The target was the bacterial phage gp6-like head-tail connector protein.

Target sequence: MDEKVYFRLSYETMTADTEDFINGCLERAGRADCNDPDAEIAWARSAIELWYHLAMAGRAPEDVADRDHLRLTGMLLRAPTAEQRSWQQ

Starting nanobody, numbered sequentially along the chain: QVQLVESGGGLVQAGGSLRLSCAASGFTLDYAIMRWYRQAPGKEREWVAAIFWFFGSTYYADSVKGRFTISRDNAKNTVYLQMNSLKPEDTAVYYCNVKYLDEDGEELSYWGQGTQVTVSA

A model of the two together, with the target as the first chain:
Amino acid sequence: MDEKVYFRLSYETMTADTEDFINGCLERAGRADCNDPDAEIAWARSAIELWYHLAMAGRAPEDVADRDHLRLTGMLLRAPTAEQRSWQQ
Amino acid sequence: QVQLVESGGGLVQAGGSLRLSCAASGFTLDYAIMRWYRQAPGKEREWVAAIFWFFGSTYYADSVKGRFTISRDNAKNTVYLQMNSLKPEDTAVYYCNVKYLDEDGEELSYWGQGTQVTVSA
């Protein structure tokens, strides 16, 4: 008994869905009423790391995956932290 | 000017260990991917290990997983490749590479000169 479940997911769709997940994390982290903005950023980071493992497992070309990794990471670098979003200055 | 200088290669018996270094200068590594690649004579270059500088996350090719460890020293802008349990098939010239995006989103990529690793049976 060793039937595998197969499905079809393009590299582009996987990457776009990952980006949508990250954008959700960043939007929630940016709200003034967010309970834990640092957790949202950590979840976005973990999503990027998982996405890259899956891209490599699927044999995505390394230069394509590296460019997208750099781009997705840049989204997190530009996101304000809780300290940077301080409302009292 | 961006420069990468590899060192630490040499001749080692199978089962032995080596530690390669890649010293980077001319840029800040905050937002970069550093990779070790290798190329054996008559073979195409293949990637070996990667470190994503901002997160500190690491990735390995299946052929070296569990035997090689990539690490970094931020203060020295240096990446290391610890190679344990070396096999004759690990014989190659090892190159380090850095990739990052500039302010306009353009990918920049720079290579070191390479360091020879030879693993005897």

The structures and binding effects described here, however plausible, were computed rather than measured.

## Mutant 1: F52Y, Y59Q

In the starting binder, CDR2 residue Phe52 lay against target Tyr52 and His69, and Tyr59 against target Tyr52 and His53. Relative to that design, F52Y with Y59Q lowered predicted affinity. No reliable pose emerged to explain why, and the starting design remained the current lead.

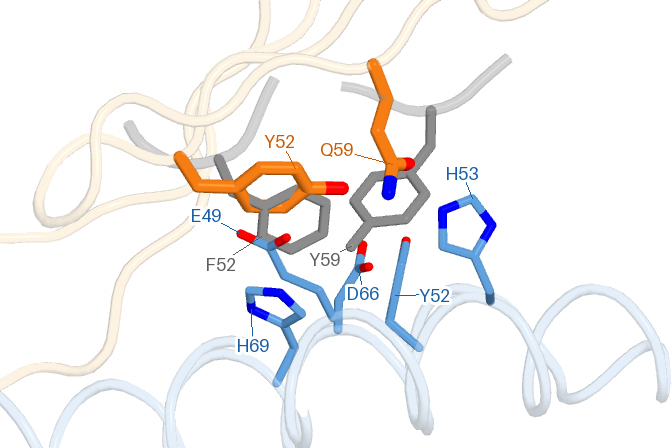
F52Y and Y59Q, with old side chains in gray, new ones in orange, and target residues including Tyr52, His53 and His69 in blue. The close-ups each come from a single predicted structure, whose polar contacts are dashed; the text counts only contacts that most of the models share.

## Mutant 2: Y100N

Binder Tyr100, in CDR3, only grazed target Leu70. In silico, Y100N left affinity about the same and was not kept. Asn100 was equally peripheral, which probably explained the tolerance.

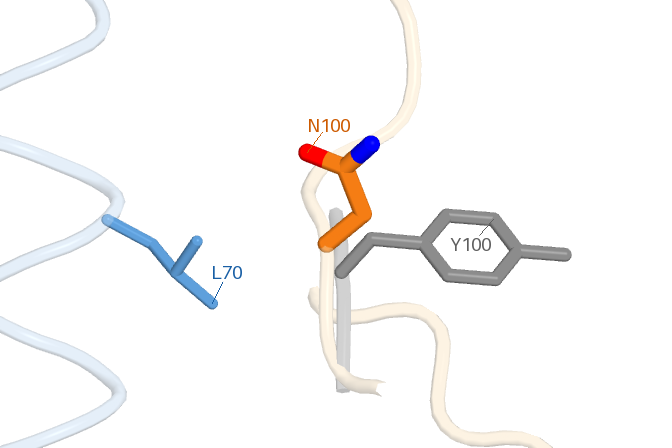
Y100N beside target Leu70.

## Mutant 3: Y59T, E107I

Binder Tyr59 touched target Tyr52 and His53, while Glu107 in CDR3 formed a salt bridge with target Arg67. With Y59T and E107I, the binder was predicted to hold the target more firmly, and it became the current lead. Thr59 made no steady contact, whereas Ile107 rested against target Asp66 and Arg67. Nonpolar packing may have been worth more than an exposed salt bridge, though this mutant isolated neither substitution.

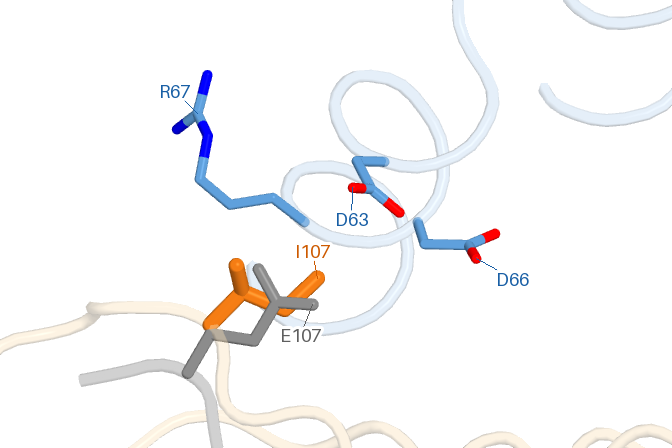
E107I near target Asp63, Asp66 and Arg67.

## Mutant 4: I33L

Binder Ile33, in CDR1, sat against target Asp66 and Leu70. Once I33L was in the sequence, computed affinity was lower, so isoleucine stayed. The mutant could not be placed with confidence. Since leucine is the same size but branches differently, shape may have mattered.

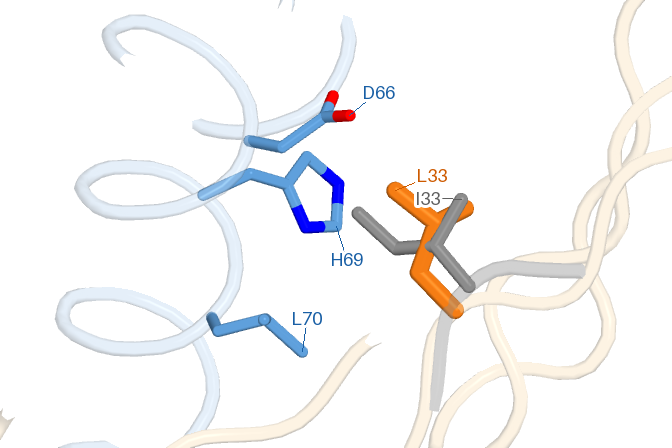
I33L near target Asp66, His69 and Leu70.

## Mutant 5: R35F, S57R

Binder Arg35 (CDR1) formed salt bridges with target Glu62 and Asp66 and a hydrogen bond with target Tyr52. Ser57 (CDR2) hydrogen-bonded to target Glu49. Against the current lead, R35F with S57R sharply lowered predicted affinity, and the pair was dropped. There was no dependable pose, but phenylalanine cannot balance acidic charges, and arginine may have crowded the serine's site.

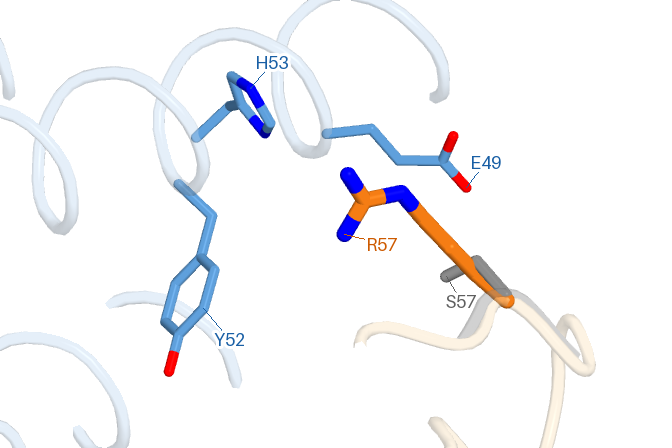
S57R laid onto the earlier design's pose, near target Glu49, Tyr52 and His53.

## Mutant 6: Y31N

Binder Tyr31, in CDR1, leaned on target Gly74 and Leu77. In silico, Y31N raised affinity greatly, and this mutant became the current lead. Asn31 hydrogen-bonded to the backbone of target Leu70 and touched Thr73. A compact amide probably fitted this helix surface better than a bulky ring.

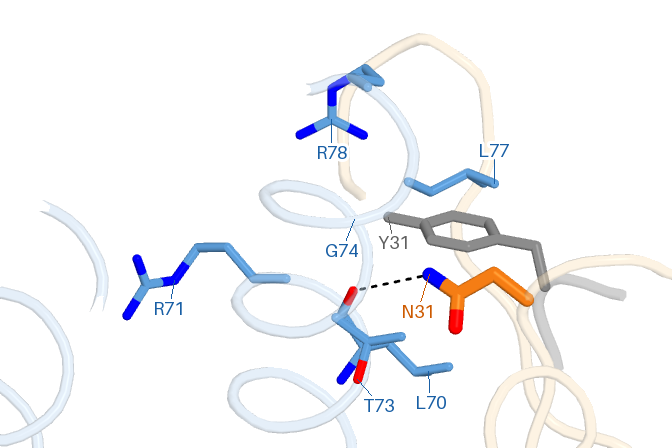
Y31N near target Leu70, Thr73, Gly74 and Leu77.

## Mutant 7: F52T, F54Y

In CDR2, Phe52 contacted target Tyr52 and His69, and Phe54 contacted target Thr73 and Leu77. With F52T and F54Y, the modelled binder held the target less firmly and was set aside. The new residues kept those partners, but binder Arg35 and Lys99 lost their salt bridges to target Glu62. A smaller residue 52 may have altered the seating in this background, though neither substitution was isolated.

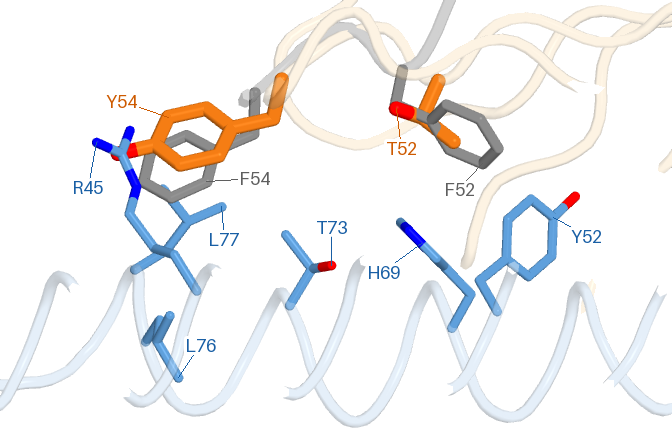
F52T and F54Y near target Tyr52, His69, Thr73 and Leu77.

## Mutant 8: F54Y, T59Y

Binder Phe54 touched target Thr73 and Leu77, while Thr59 had no stable partner. Once F54Y and T59Y were in place, predicted affinity was essentially unchanged, and the current lead stood. Tyr54 kept the same contacts and Tyr59 reached target Tyr52, apparently to little net effect.

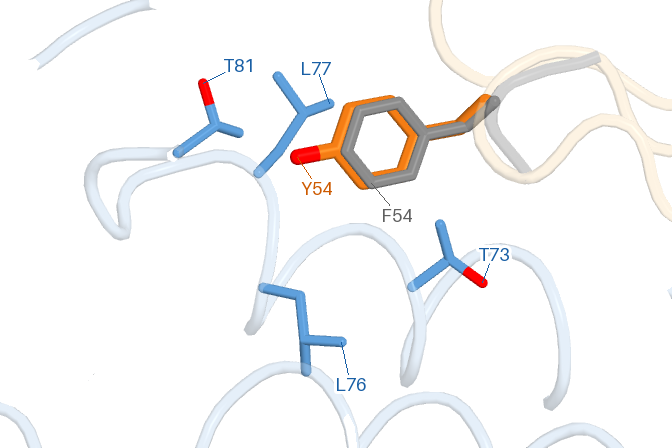
F54Y near target Thr73, Leu76 and Leu77.

## Mutant 9: I33F, L101M

Binder Ile33 met target Asp66 and Leu70, and Leu101 in CDR3 met target Leu70 and Arg71. Compared with the current lead, I33F with L101M gave far lower computed affinity, and neither was kept. Phe33 additionally reached target His69 and Met101 retained leucine's partners, but binder Lys99 lost its salt bridge to target Asp63 and Ile107 left target Asp66. The altered shapes may have displaced CDR3.

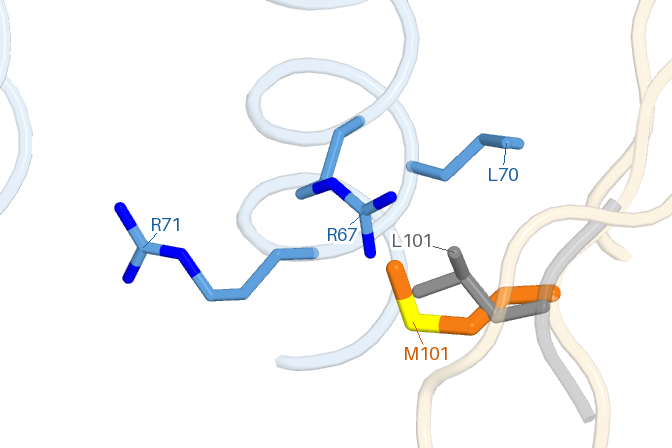
L101M near target Arg67, Leu70 and Arg71.

## Mutant 10: T59Y

Binder Thr59 had no lasting target contact. In silico, T59Y alone made little difference to affinity and was not adopted. Tyr59 touched target Tyr52, while binder Ile107 lost contact with target Asp66. This neutral reversal suggested that E107I had supplied the gain in mutant 3.

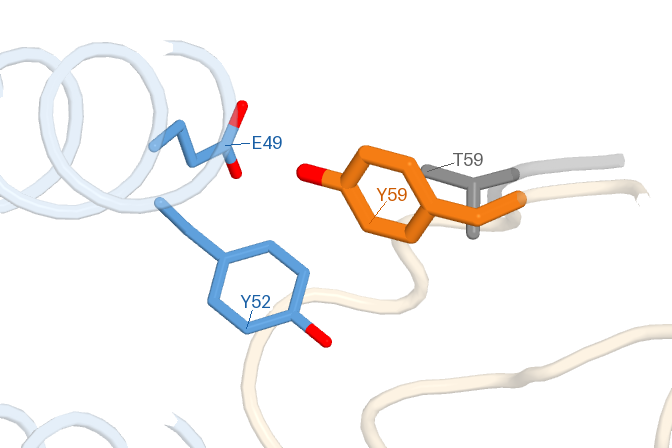
T59Y near target Glu49 and Tyr52.

## Mutant 11: F52L, F54H

Binder Phe52 rested on target Tyr52 and His69, and Phe54 on target Thr73 and Leu77. With F52L and F54H, the binder was expected to hold less firmly, so both phenylalanines stayed. The contacts were unchanged and did not explain the loss.

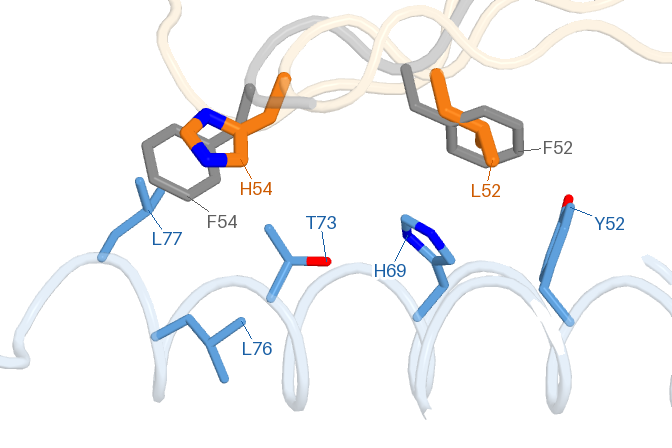
F52L and F54H near target Tyr52, His69, Thr73 and Leu77.

## Mutant 12: N31S, F55L

Binder Asn31 hydrogen-bonded to the backbone of target Leu70. Phe55, in CDR2, nestled among target Arg45, Ile48, Glu49, His69, Thr73 and Leu76, with a backbone hydrogen bond to Arg45. Once N31S and F55L were introduced, predicted affinity was lower, and the pair was discarded. Ser31 only brushed the target, while Leu55 lost the Arg45 bond and the Leu76 contact. Either substitution could have been responsible.

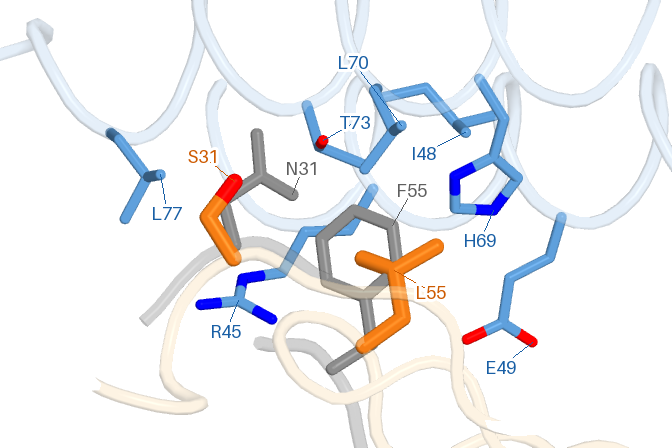
N31S and F55L near target Arg45, Ile48, Leu70 and Thr73.

## Mutant 13: F55N, L101V

Binder Phe55 bridged the target's helical stretches around Ile48 and His69, while Leu101 touched target Leu70 and Arg71. Relative to the current lead, F55N with L101V reduced modelled affinity, and neither went forward. Asn55 traded the ring's packing for a hydrogen bond to target Glu49, and Val101 scarcely reached Leu70. Reduced nonpolar burial probably contributed, as may the loss of salt bridges to target Glu62.

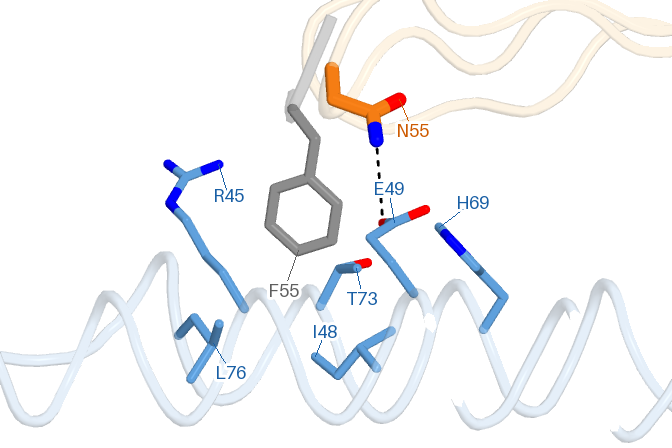
F55N near target Arg45, Ile48, Glu49 and His69.

## Mutant 14: F55M

Binder Phe55 spanned the site from target Arg45 to His69 and Leu76. In silico, F55M left affinity about level and was not retained. Met55 no longer touched His69 or Leu76 but preserved the backbone hydrogen bond and packing against target Arg45, Ile48, Glu49 and Thr73. A long, flexible nonpolar chain evidently could stand in for the ring.

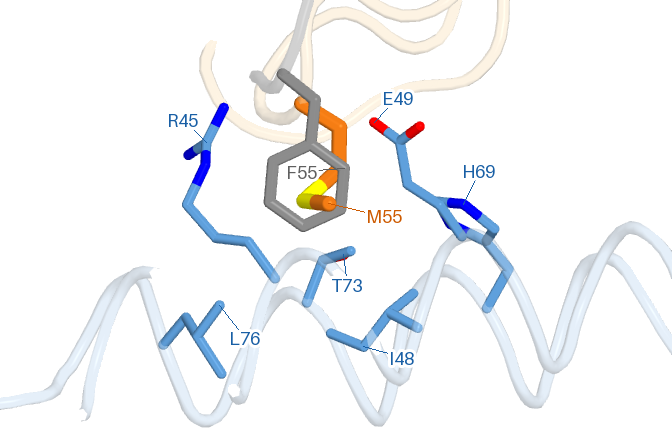
F55M near target Arg45, Ile48, Glu49 and Thr73.

## Mutant 15: F54Y

Binder Phe54 lay against target Thr73 and Leu77. With F54Y alone, the binder was predicted to hold about as firmly, and the current lead stood. Tyr54 made the same contacts, so its hydroxyl seemed harmless. This pointed to F52T, alone or through the pairing, as the cost in mutant 7.

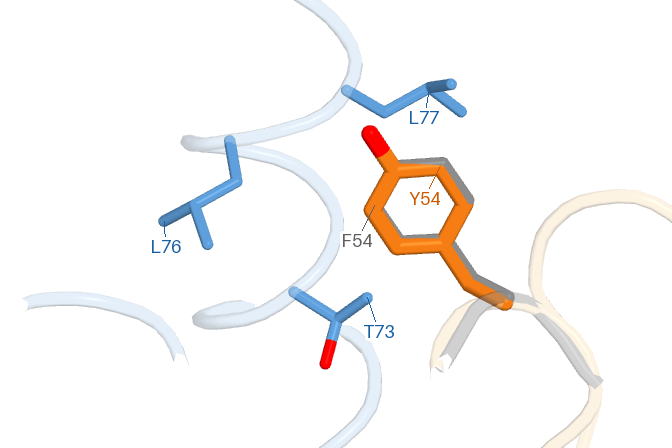
F54Y beside target Thr73, Leu76 and Leu77.

## Mutant 16: N31Y, Y100W

Binder Asn31 bonded to the backbone of target Leu70, a residue that Tyr100 hardly reached. Once N31Y and Y100W were in the sequence, computed affinity was far lower, and both were rejected. Tyr31 spread over target Leu70, Thr73, Gly74 and Leu77 without the hydrogen bond, while Trp100 remained marginal. Given mutant 6, losing asparagine was the likelier cause.

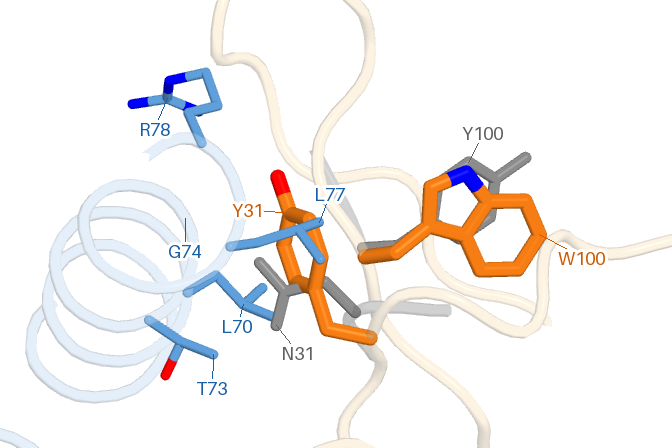
N31Y and Y100W near target Leu70, Thr73, Gly74 and Leu77.

## Mutant 17: N31S, L101I

Binder Asn31 engaged target Leu70 and Thr73, and Leu101 met target Leu70 and Arg71. Against the current lead, N31S with L101I lowered predicted affinity steeply, and the pair was dropped. Ser31 lacked the backbone hydrogen bond, Ile101 lost target Arg71, and binder Lys99 lost its salt bridge to target Asp63. Serine was probably too short, and isoleucine's branching may have unsettled CDR3.

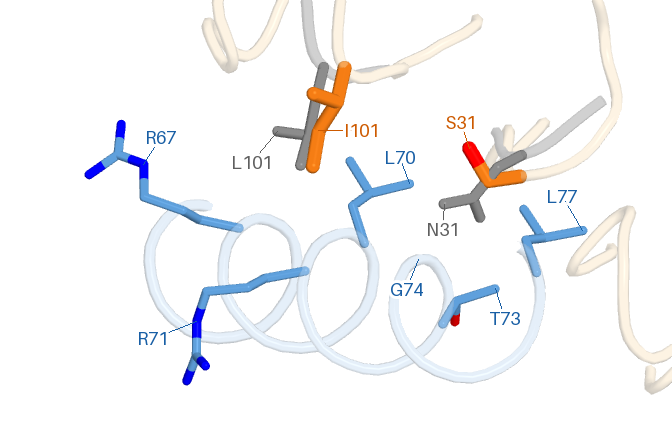
N31S and L101I near target Leu70, Arg71 and Thr73.

## Mutant 18: F52T, T59Y

Binder Phe52 touched target Tyr52 and His69, while Thr59 lacked a steady partner. With F52T and T59Y, the modelled binder held the target more firmly and became the current lead. In a shifted pose, Thr52 hydrogen-bonded to target Glu49 and touched target Tyr52, while Tyr59 covered target Tyr52, His53 and Met56.

Binder Asn31 switched its hydrogen bond from target Leu70 to Arg45. Framework Tyr37 and Trp47 settled against target Glu62, which lost its salt bridge with binder Arg35. T59Y had been neutral alone and F52T unfavorable alongside F54Y, so the two probably cooperated, with the smaller threonine letting the tyrosine settle closer.

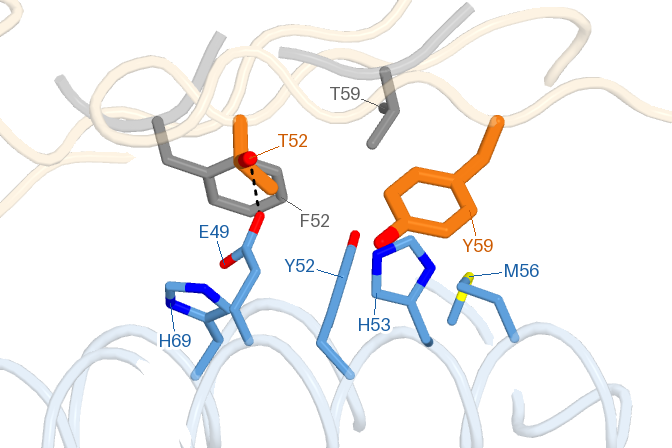
F52T and T59Y near target Glu49, Tyr52, His53 and Met56.

## Final design

Mutant 18 was the best overall. It differed from the start by Y31N, F52T and E107I, with position 59 back at tyrosine. Its predicted binding was far stronger than the starting design's, and its interface was modelled with confidence.

Final sequence: QVQLVESGGGLVQAGGSLRLSCAASGFTLDNAIMRWYRQAPGKEREWVAAITWFFGSTYYADSVKGRFTISRDNAKNTVYLQMNSLKPEDTAVYYCNVKYLDEDGEILSYWGQGTQVTVSA

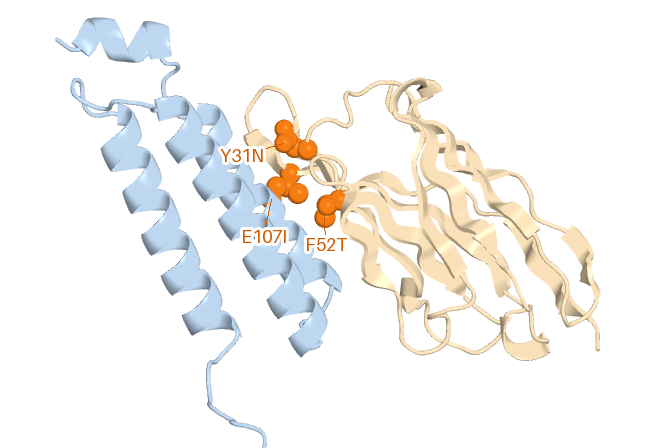
The final complex, with the target in pale blue, the binder in pale orange and side chains that differ from the start as orange spheres.

## What the predictions favored

The predictions favored positive binder side chains facing the target's acidic patch, with Arg35 at Asp66 and Lys99 at Asp63 and Asp66. Beside them, aliphatic Ile33, Leu101 and Ile107 covered the target helix from Asp66 to Thr73.

Compact polar binder residues supplied hydrogen bonds, from Asn31 to target Arg45 and from Thr52 and Ser57 to target Glu49. Thr52 was favored only together with aromatic Tyr59. Before the pose shifted, binder position 54 accepted phenylalanine or tyrosine, position 55 accepted phenylalanine or methionine, and position 100 seemed to contribute little.

The clearest things to avoid in the binder were tyrosine at 31 and leucine at 33. Removing the charge at 35, enlarging 33 or 57, shortening 55, replacing Leu101 and placing serine at 31 were also disfavored, although each was tested only alongside another substitution.